Scientist: The target is ribosomal protein L7/L12 from Marispirochaeta, or a domain of it: MARAKSYYFIIDRLTPEKALLLKRGLLELSAVTDVKVDTRTSLAEVKATRKIEEDVKTACSLAGLELRTRIDRKDF

The starting binder is an antibody Fv: VH: EVQLVESGGGLVQPGGSLRLSCAASGFTSRISFMHWVRQAPGKGLEWVSAINGIIDATYYADSVKGRFTISRDNSKNTLYLQMNSLRAEDTAVYYCAREIFFEGSFPLGIDVWGQGTLVTVSS VL: DIQMTQSPSSLSASVGDRVTITCQASQDISKKLNWYQQKPGKAPKLLIYDADTLHTGVPSRFSGSGSGTDFTFTISSLQPEDIATYYCQQSYIASVTFGQGTKVEIK

Backbone model:
Amino acid sequence: MARAKSYYFIIDRLTPEKALLLKRGLLELSAVTDVKVDTRTSLAEVKATRKIEEDVKTACSLAGLELRTRIDRKDF
Amino acid sequence: EVQLVESGGGLVQPGGSLRLSCAASGFTSRISFMHWVRQAPGKGLEWVSAINGIIDATYYADSVKGRFTISRDNSKNTLYLQMNSLRAEDTAVYYCAREIFFEGSFPLGIDVWGQGTLVTVSS
Amino acid sequence: DIQMTQSPSSLSASVGDRVTITCQASQDISKKLNWYQQKPGKAPKLLIYDADTLHTGVPSRFSGSGSGTDFTFTISSLQPEDIATYYCQQSYIASVTFGQGTKVEIK
Repeated sequence: MARAKSYYFIIDRLTPEKALLLKRGLLELSAVTDVKVDTRTSLAEVKATRKIEEDVKTACSLAGLELRTRIDRKDF
Repeated sequence: EVQLVESGGGLVQPGGSLRLSCAASGFTSRISFMHWVRQAPGKGLEWVSAINGIIDATYYADSVKGRFTISRDNSKNTLYLQMNSLRAEDTAVYYCAREIFFEGSFPLGIDVWGQGTLVTVSS
Repeated sequence: DIQMTQSPSSLSASVGDRVTITCQASQDISKKLNWYQQKPGKAPKLLIYDADTLHTGVPSRFSGSGSGTDFTFTISSLQPEDIATYYCQQSYIASVTFGQGTKVEIK
């Protein structure tokens, strides 16, 4: 059983309202255990037990947001 | 073992220009805000400018808008502050600082500071 | 912009005393409030982020609390090495701002 890992994303046009919608949408996924979204930095941290980039892209679209890119750990 | 080293401070006349540099070393991540924060002699901390290291969005205090420009060169791992139309009230120690949100978590605090470089604006 | 007002501007206390500093924001900033220590001639040092979370390596005598507009920083038992100026700082919006600082001295 895979342990949850943090995945990082840059998301354009975040507002507090859209960030809340994104967070709620992602937390409905069984693979997602935690979500932190920061409008100031345009950064989202998604803690999940599997790769979830496509799910994040979908959740962004539903919230009226655009996923710009995934951030790899080497970029930290 | 991240280090930030400011340079380019000095004495300049009112109306003059100066460019500050901040060399980063030991740093392997670019996921941060980079800040300039100044402190006039005997006074408190005053935020000046910031740049989001990923998307290059820039932000300025009202007191410096239109006169100062923050920028960076990722190939040199260097942050800059171009200061134009300098005034006596711009006299301060200028700190370069990194606000990082990684260390296995998502913290939003300025945790790495340079030693500062002094800018004196005087006739 | 969001203004941050600290109280008091300065204080003197004895070693072992409990010291409390307050910070008020001009609008609701949730828990996006940090605390810094600055000793003379040195760059500031981060102590607390997100109102109440100790930064790594910071002694447990330091603590913070609050949410919204009213925040408190506490030193439970003042030590000689805690002589410094303390600043609050909001990180709620990109145009961050510092409080004016509180100078802490030992009697």

Numbering runs sequentially along each chain. H: and L: mark the heavy and light chains, and target residues have no prefix. How does the binder sit?

Colleague: Every structure and outcome here is a model's prediction, not a measurement. The heavy chain makes most contacts, with salt bridges from H:R30 to D75 and H:E99 to R40. Its hydrophobic residues cover strand residues I10, L43 and R68 and loop residues T41, I71 and F76. The backbone of L:S91 hydrogen-bonds to R40.

Scientist: H:F33 rests on R40 and T41, H:I55 on R68, H:F101 on T41 and L43, and H:F106 on K36, D38 and L43. Does H:F33Q+H:I55D+H:F101L+H:F106R hurt or help binding?

Colleague: It is predicted to hurt. No reliable pose emerges, so the new contacts are unknown. Making three hydrophobic residues polar at once may remove too much packing.

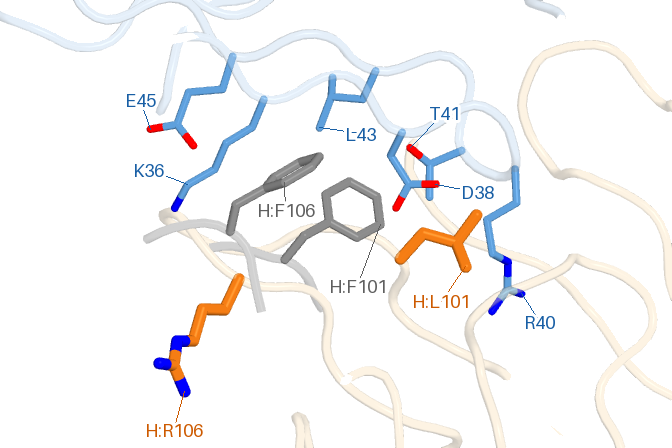
H:F106R and H:F101L near D38, T41 and L43, with old side chains gray, new ones orange and target residues blue. Only one of the repeated predictions is pictured each time, with dashes for its possible hydrogen bonds; a bond that most other predictions lack is treated as absent in the text.

Scientist: H:L108 only grazes R40 and T41, where H:F33 packs. With H:F33Y+H:L108S, should we expect improvement?

Colleague: No, expect no meaningful change. H:Y33 packs on T41 and hydrogen-bonds to its backbone, while H:S108 makes no lasting contact. H:P107 gains contacts with R40 and T41, so gains and losses may cancel.

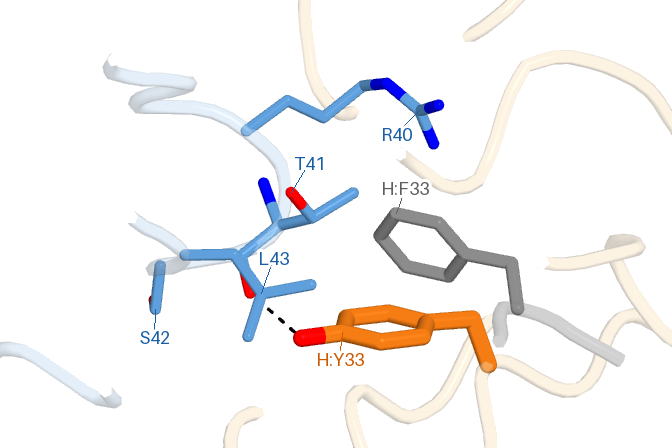
H:F33Y beside R40 and T41.

Scientist: L:A94 just brushes R40, and H:F33 lies against R40 and T41. Imagine H:F33Y+L:A94W. How does affinity compare?

Colleague: Predicted affinity is higher, and this becomes the working design. H:Y33 packs on T41. L:W94 covers R40 and T41 and hydrogen-bonds to the R40 backbone, though H:N52 loses its bond to T41. Tryptophan's broad ring plausibly suits arginine's long side chain, but it is not tested alone.

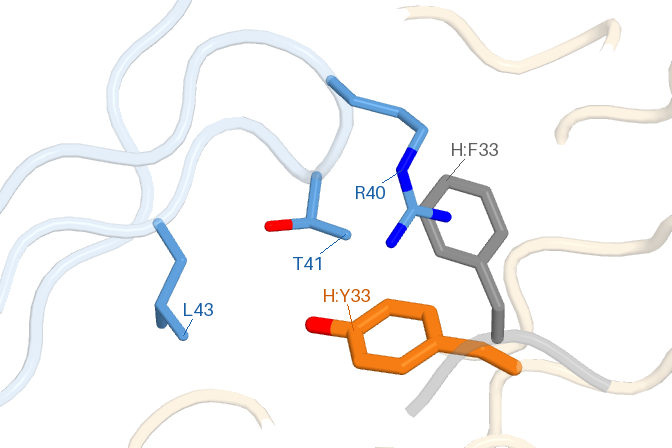
H:F33Y with R40, T41 and L43.

Scientist: H:I31 sits against I71 and F76. Is H:I31F a help or a hindrance?

Colleague: A predicted hindrance. The phenylalanine packs on D75 instead, giving up both hydrophobic partners. A rigid ring probably fits here less well than a branched aliphatic chain.

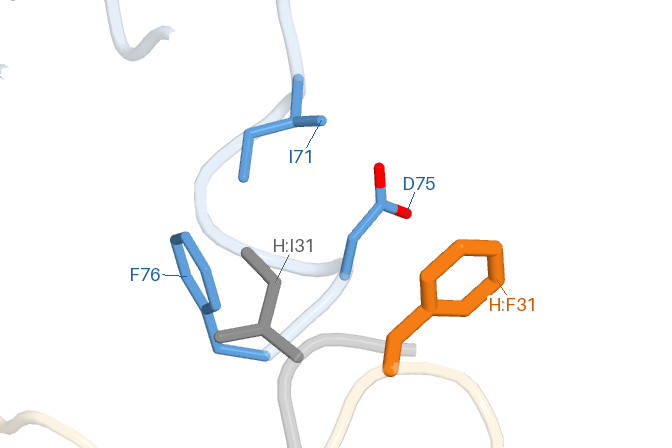
H:I31F among I71, D75 and F76.

Scientist: L:Y92 skims P16, T39 and R40, and L:I93 skims R40. Should L:Y92I+L:I93Y improve things?

Colleague: No, expect a decline. Both new residues stay marginal, and position 92 no longer reaches P16. Such faint contacts offer little explanation.

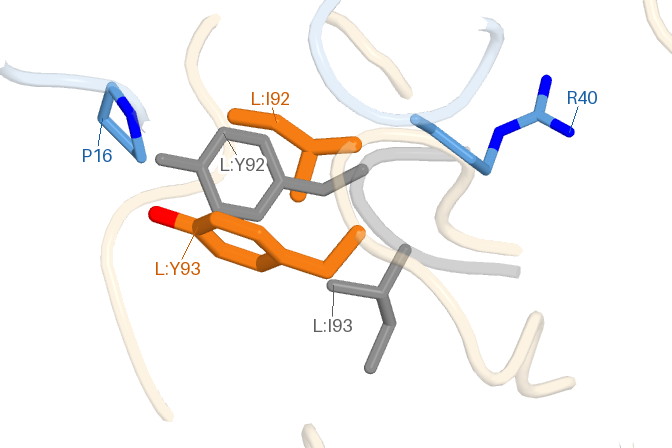
L:Y92I and L:I93Y near P16 and R40.

Scientist: H:E103 forms a salt bridge with R73 and leans on F76. How would a version with only H:E103P compare?

Colleague: Its computed affinity is higher, so it carries forward. Proline keeps the F76 contact without the salt bridge. It may steady the loop while offering a nonpolar face to the aromatic ring.

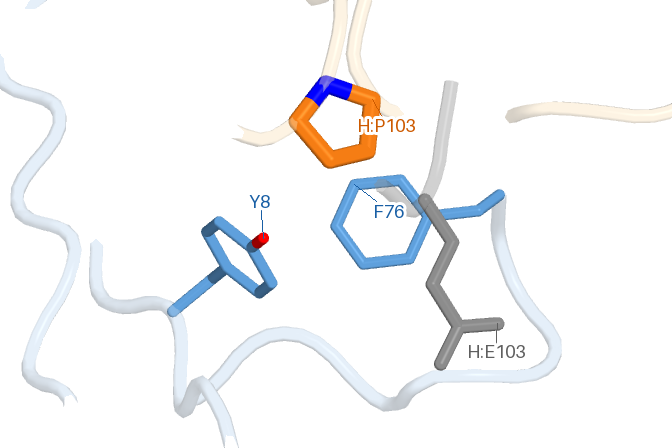
H:E103P beside Y8 and F76, with the old binder overlaid on the new pose.

Scientist: Now H:I31 contacts F76 and H:F101 contacts Y8 and L43. H:N52 grazes T41, and L:Y92 grazes P16, T39 and R40. Does H:I31L+H:N52L+H:F101L+L:Y92Q hurt or help?

Colleague: It helps in the model, and all four stay. H:L31 reaches I71, D75 and F76, H:L52 meets I10, and H:L101 meets T41. L:Q92 remains peripheral, and H:I54 lets go of I10 and I71. The leucines may fit this surface better, though no single mutation can take credit.

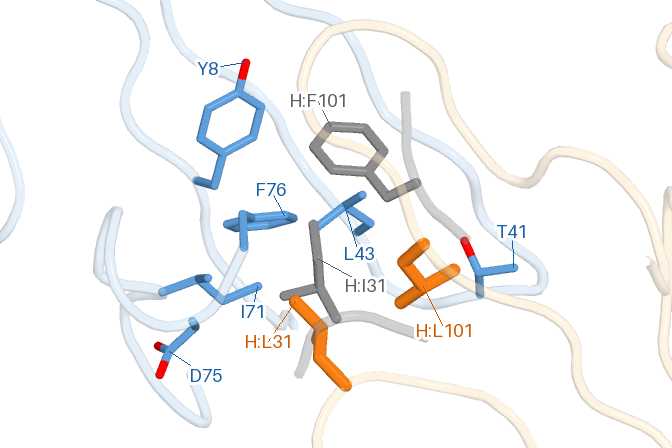
H:I31L and H:F101L with T41, L43, I71, D75 and F76.

Scientist: H:M34 has no stable contact with the target. If we introduce H:M34I, should the binder improve?

Colleague: No, the prediction is about level, so methionine stays. Isoleucine makes no stable contact either. H:P103 loses F76 and H:G104 loses a backbone hydrogen bond to Y8, apparently at little cost.

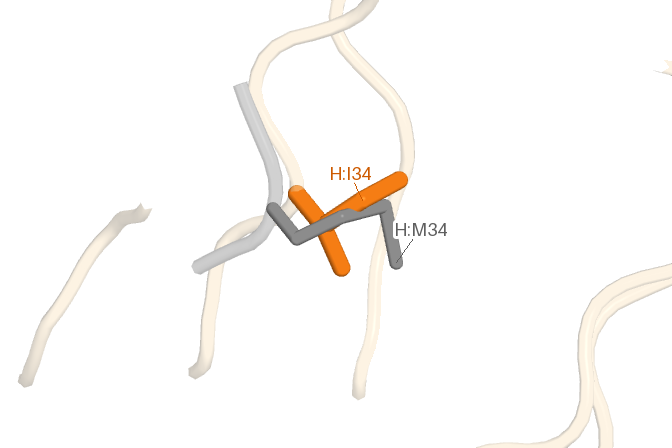
H:M34I, with no target residue close enough to draw.

Scientist: H:S29, H:G53 and H:I100 also lack lasting contacts. What happens to affinity with H:S29G+H:G53I+H:I100K?

Colleague: It is predicted to rise, giving a new working design. Only H:K100 reaches the target, brushing F76, while H:L31 gains packing on I10. The benefit may come indirectly, through loop shape.

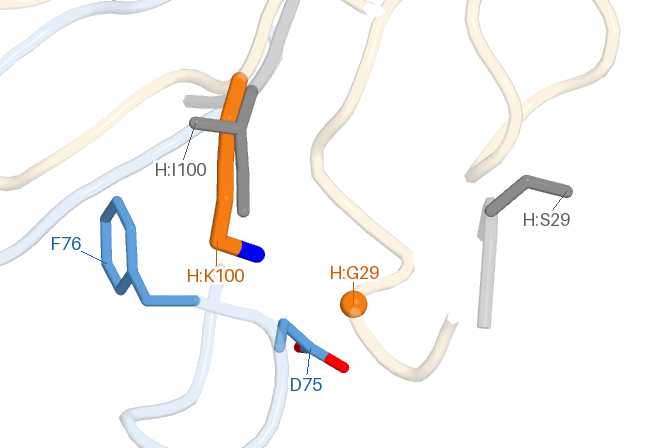
H:S29G and H:I100K with D75 and F76, the old binder overlaid on the new pose.

Scientist: H:F106 rests on D38 and L43. Would H:F106Y hurt or help?

Colleague: Neither, by prediction, so it is not kept. Tyrosine holds no steady contact, and H:L31 loses I10. That suggests the ring's packing contributes little.

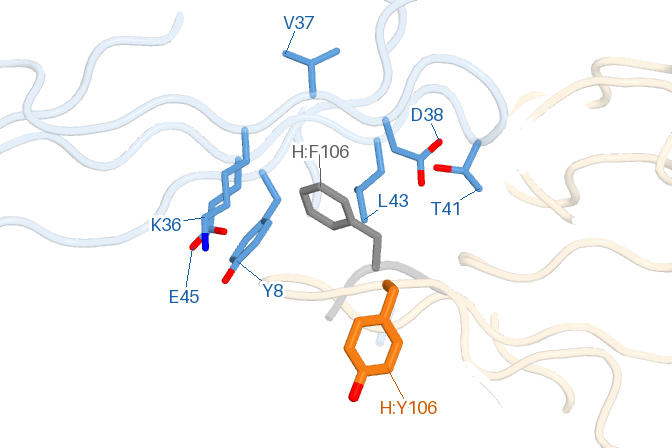
H:F106Y near D38 and L43.

Scientist: H:R30 pairs with D75, H:Y33 packs on and hydrogen-bonds to T41, H:L52 covers I10, and H:L101 covers T41 and L43. Should we expect a gain from H:R30N+H:Y33D+H:L52F+H:L101Y?

Colleague: No, expect a steep decline. H:N30 touches F76, H:D33 forms a salt bridge with R40, H:F52 shifts to T41 and L43, and H:Y101 meets L43 and F76. The new bridge apparently cannot offset losing the D75 bridge, the T41 hydrogen bond and packing on I10 and I71.

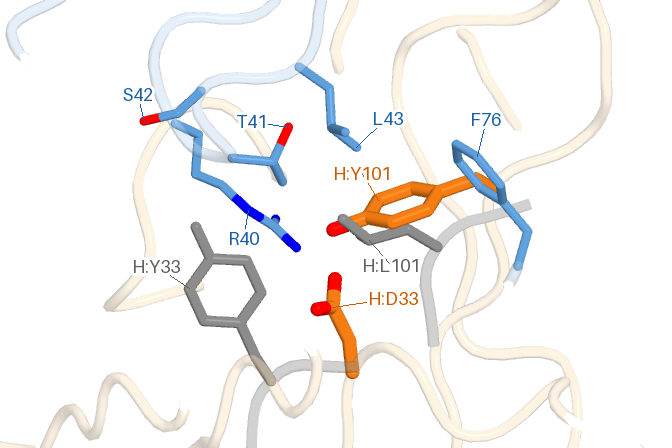
H:L101Y and H:Y33D with R40, T41, L43 and F76.

Scientist: L:W94 packs on R40 and bonds to its backbone. H:F102 grazes F76, L:Q92 grazes T39 and R40, and L:I93 grazes R40. Picture H:F102S+L:Q92L+L:I93E+L:W94N. How does it compare?

Colleague: Modelled affinity is much lower. L:N94 keeps the hydrogen bond and L:E93 adds a backbone one to R40, while H:S102 and L:L92 stay marginal. H:Y33 shifts toward R40, and H:L31 and H:L52 leave I10. Hydrogen bonds may be a poor substitute for tryptophan's packing.

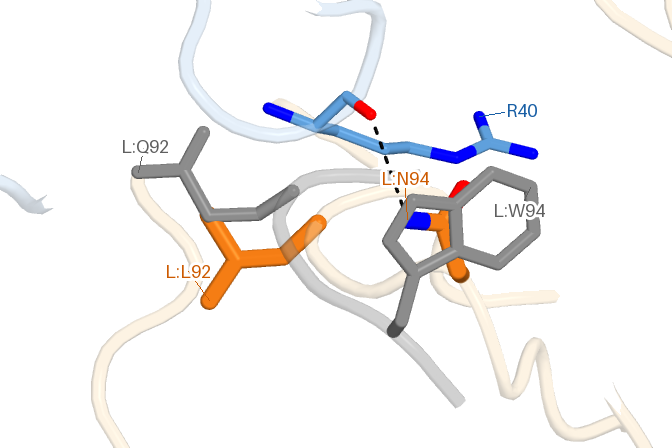
L:W94N and L:Q92L beside R40.

Scientist: H:P103 lies on Y8 and F76, and L:W94 still holds R40. Does H:P103E+L:W94S help or hurt?

Colleague: It is predicted to hurt badly. Glutamate keeps both aromatic contacts, but serine hardly reaches R40. H:L31 and H:L52 again leave I10, although H:I54 picks it up. Both mutations remove residues from earlier gains, so both probably contribute.

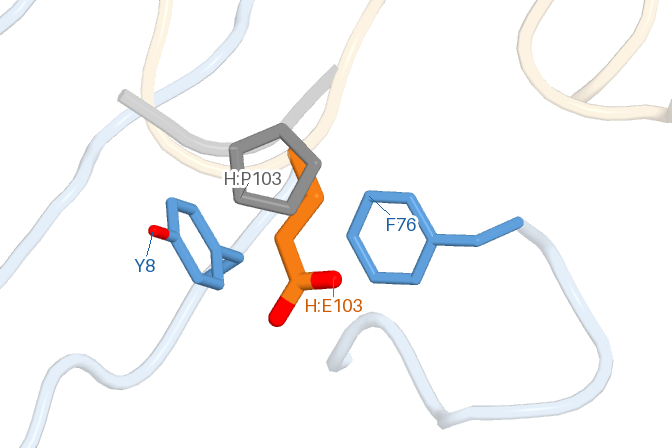
H:P103E against Y8 and F76.

Scientist: H:I55 packs on I10 and R68, and H:P103 on Y8 and F76. Can we expect improvement from H:I55W+H:P103V?

Colleague: No, expect a large drop. Both keep their partners, yet H:L31 and H:L52 lose I10, and H:Y33 loses its T41 hydrogen bond. Tryptophan may crowd its neighbors, or valine may loosen the loop.

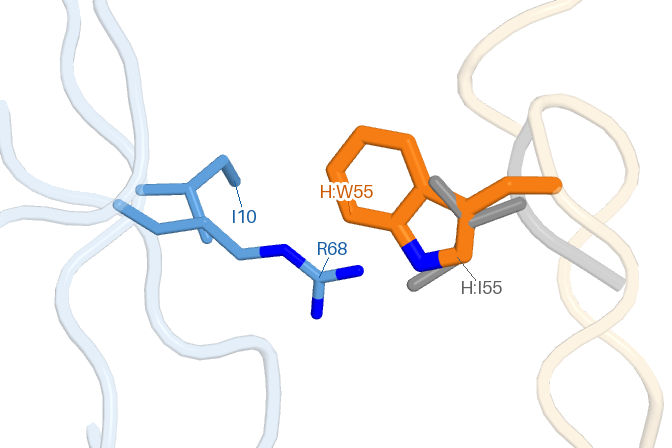
H:I55W beside I10 and R68, with the old binder overlaid on the new pose.

Scientist: H:F106 packs on D38 and L43, while L:I93 brushes R40. How would affinity compare with H:F106N+L:I93K?

Colleague: It is predicted to be higher, and both are kept. H:N106 makes no lasting contact and L:K93 remains marginal. H:Y33 adds a hydrogen bond to the R40 backbone, while H:L31 loses I10 and F76. These contacts do not clearly explain the gain.

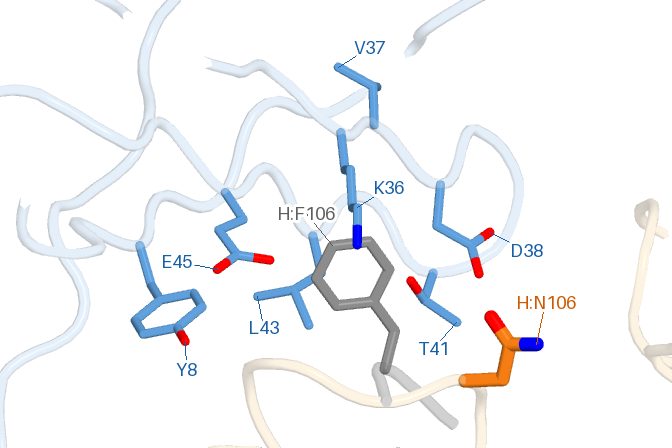
H:F106N near D38 and L43.

Scientist: Which design comes out best overall?

Colleague: That last one, which is predicted to bind far better than the start, with a confidently modelled interface: VH: EVQLVESGGGLVQPGGSLRLSCAASGFTGRLSYMHWVRQAPGKGLEWVSAILIIIDATYYADSVKGRFTISRDNSKNTLYLQMNSLRAEDTAVYYCAREKLFPGSNPLGIDVWGQGTLVTVSS VL: DIQMTQSPSSLSASVGDRVTITCQASQDISKKLNWYQQKPGKAPKLLIYDADTLHTGVPSRFSGSGSGTDFTFTISSLQPEDIATYYCQQSQKWSVTFGQGTKVEIK

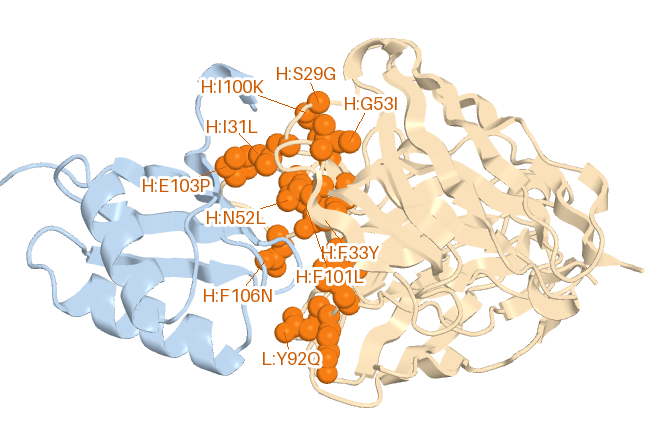
The final complex, with the target pale blue, the binder pale orange and side chains that differ from the start as orange spheres.

Scientist: What does this target want from a binder?

Colleague: The predictions favor surrounding the R40 and T41 loop. H:E99 supplies an opposite charge, L:W94 and H:Y33 combine aromatic packing with hydrogen bonds to the target's backbone, and L:S91, L:V96 and H:L101 add support. Basic residues meet the target's aspartates: H:R30 at D75 and L:K32 at D38.

Elsewhere they favor aliphatic side chains: H:L31 on I71, H:L52 and H:I55 on I10, and H:P103 on Y8 and F76. H:106 needs no ring.

They disfavor phenylalanine at H:31 and glutamate at H:103. Small polar residues at L:94, larger rings at H:52 or H:55, and glutamine or aspartate at H:33 also look best avoided, though that evidence comes only from combined mutations.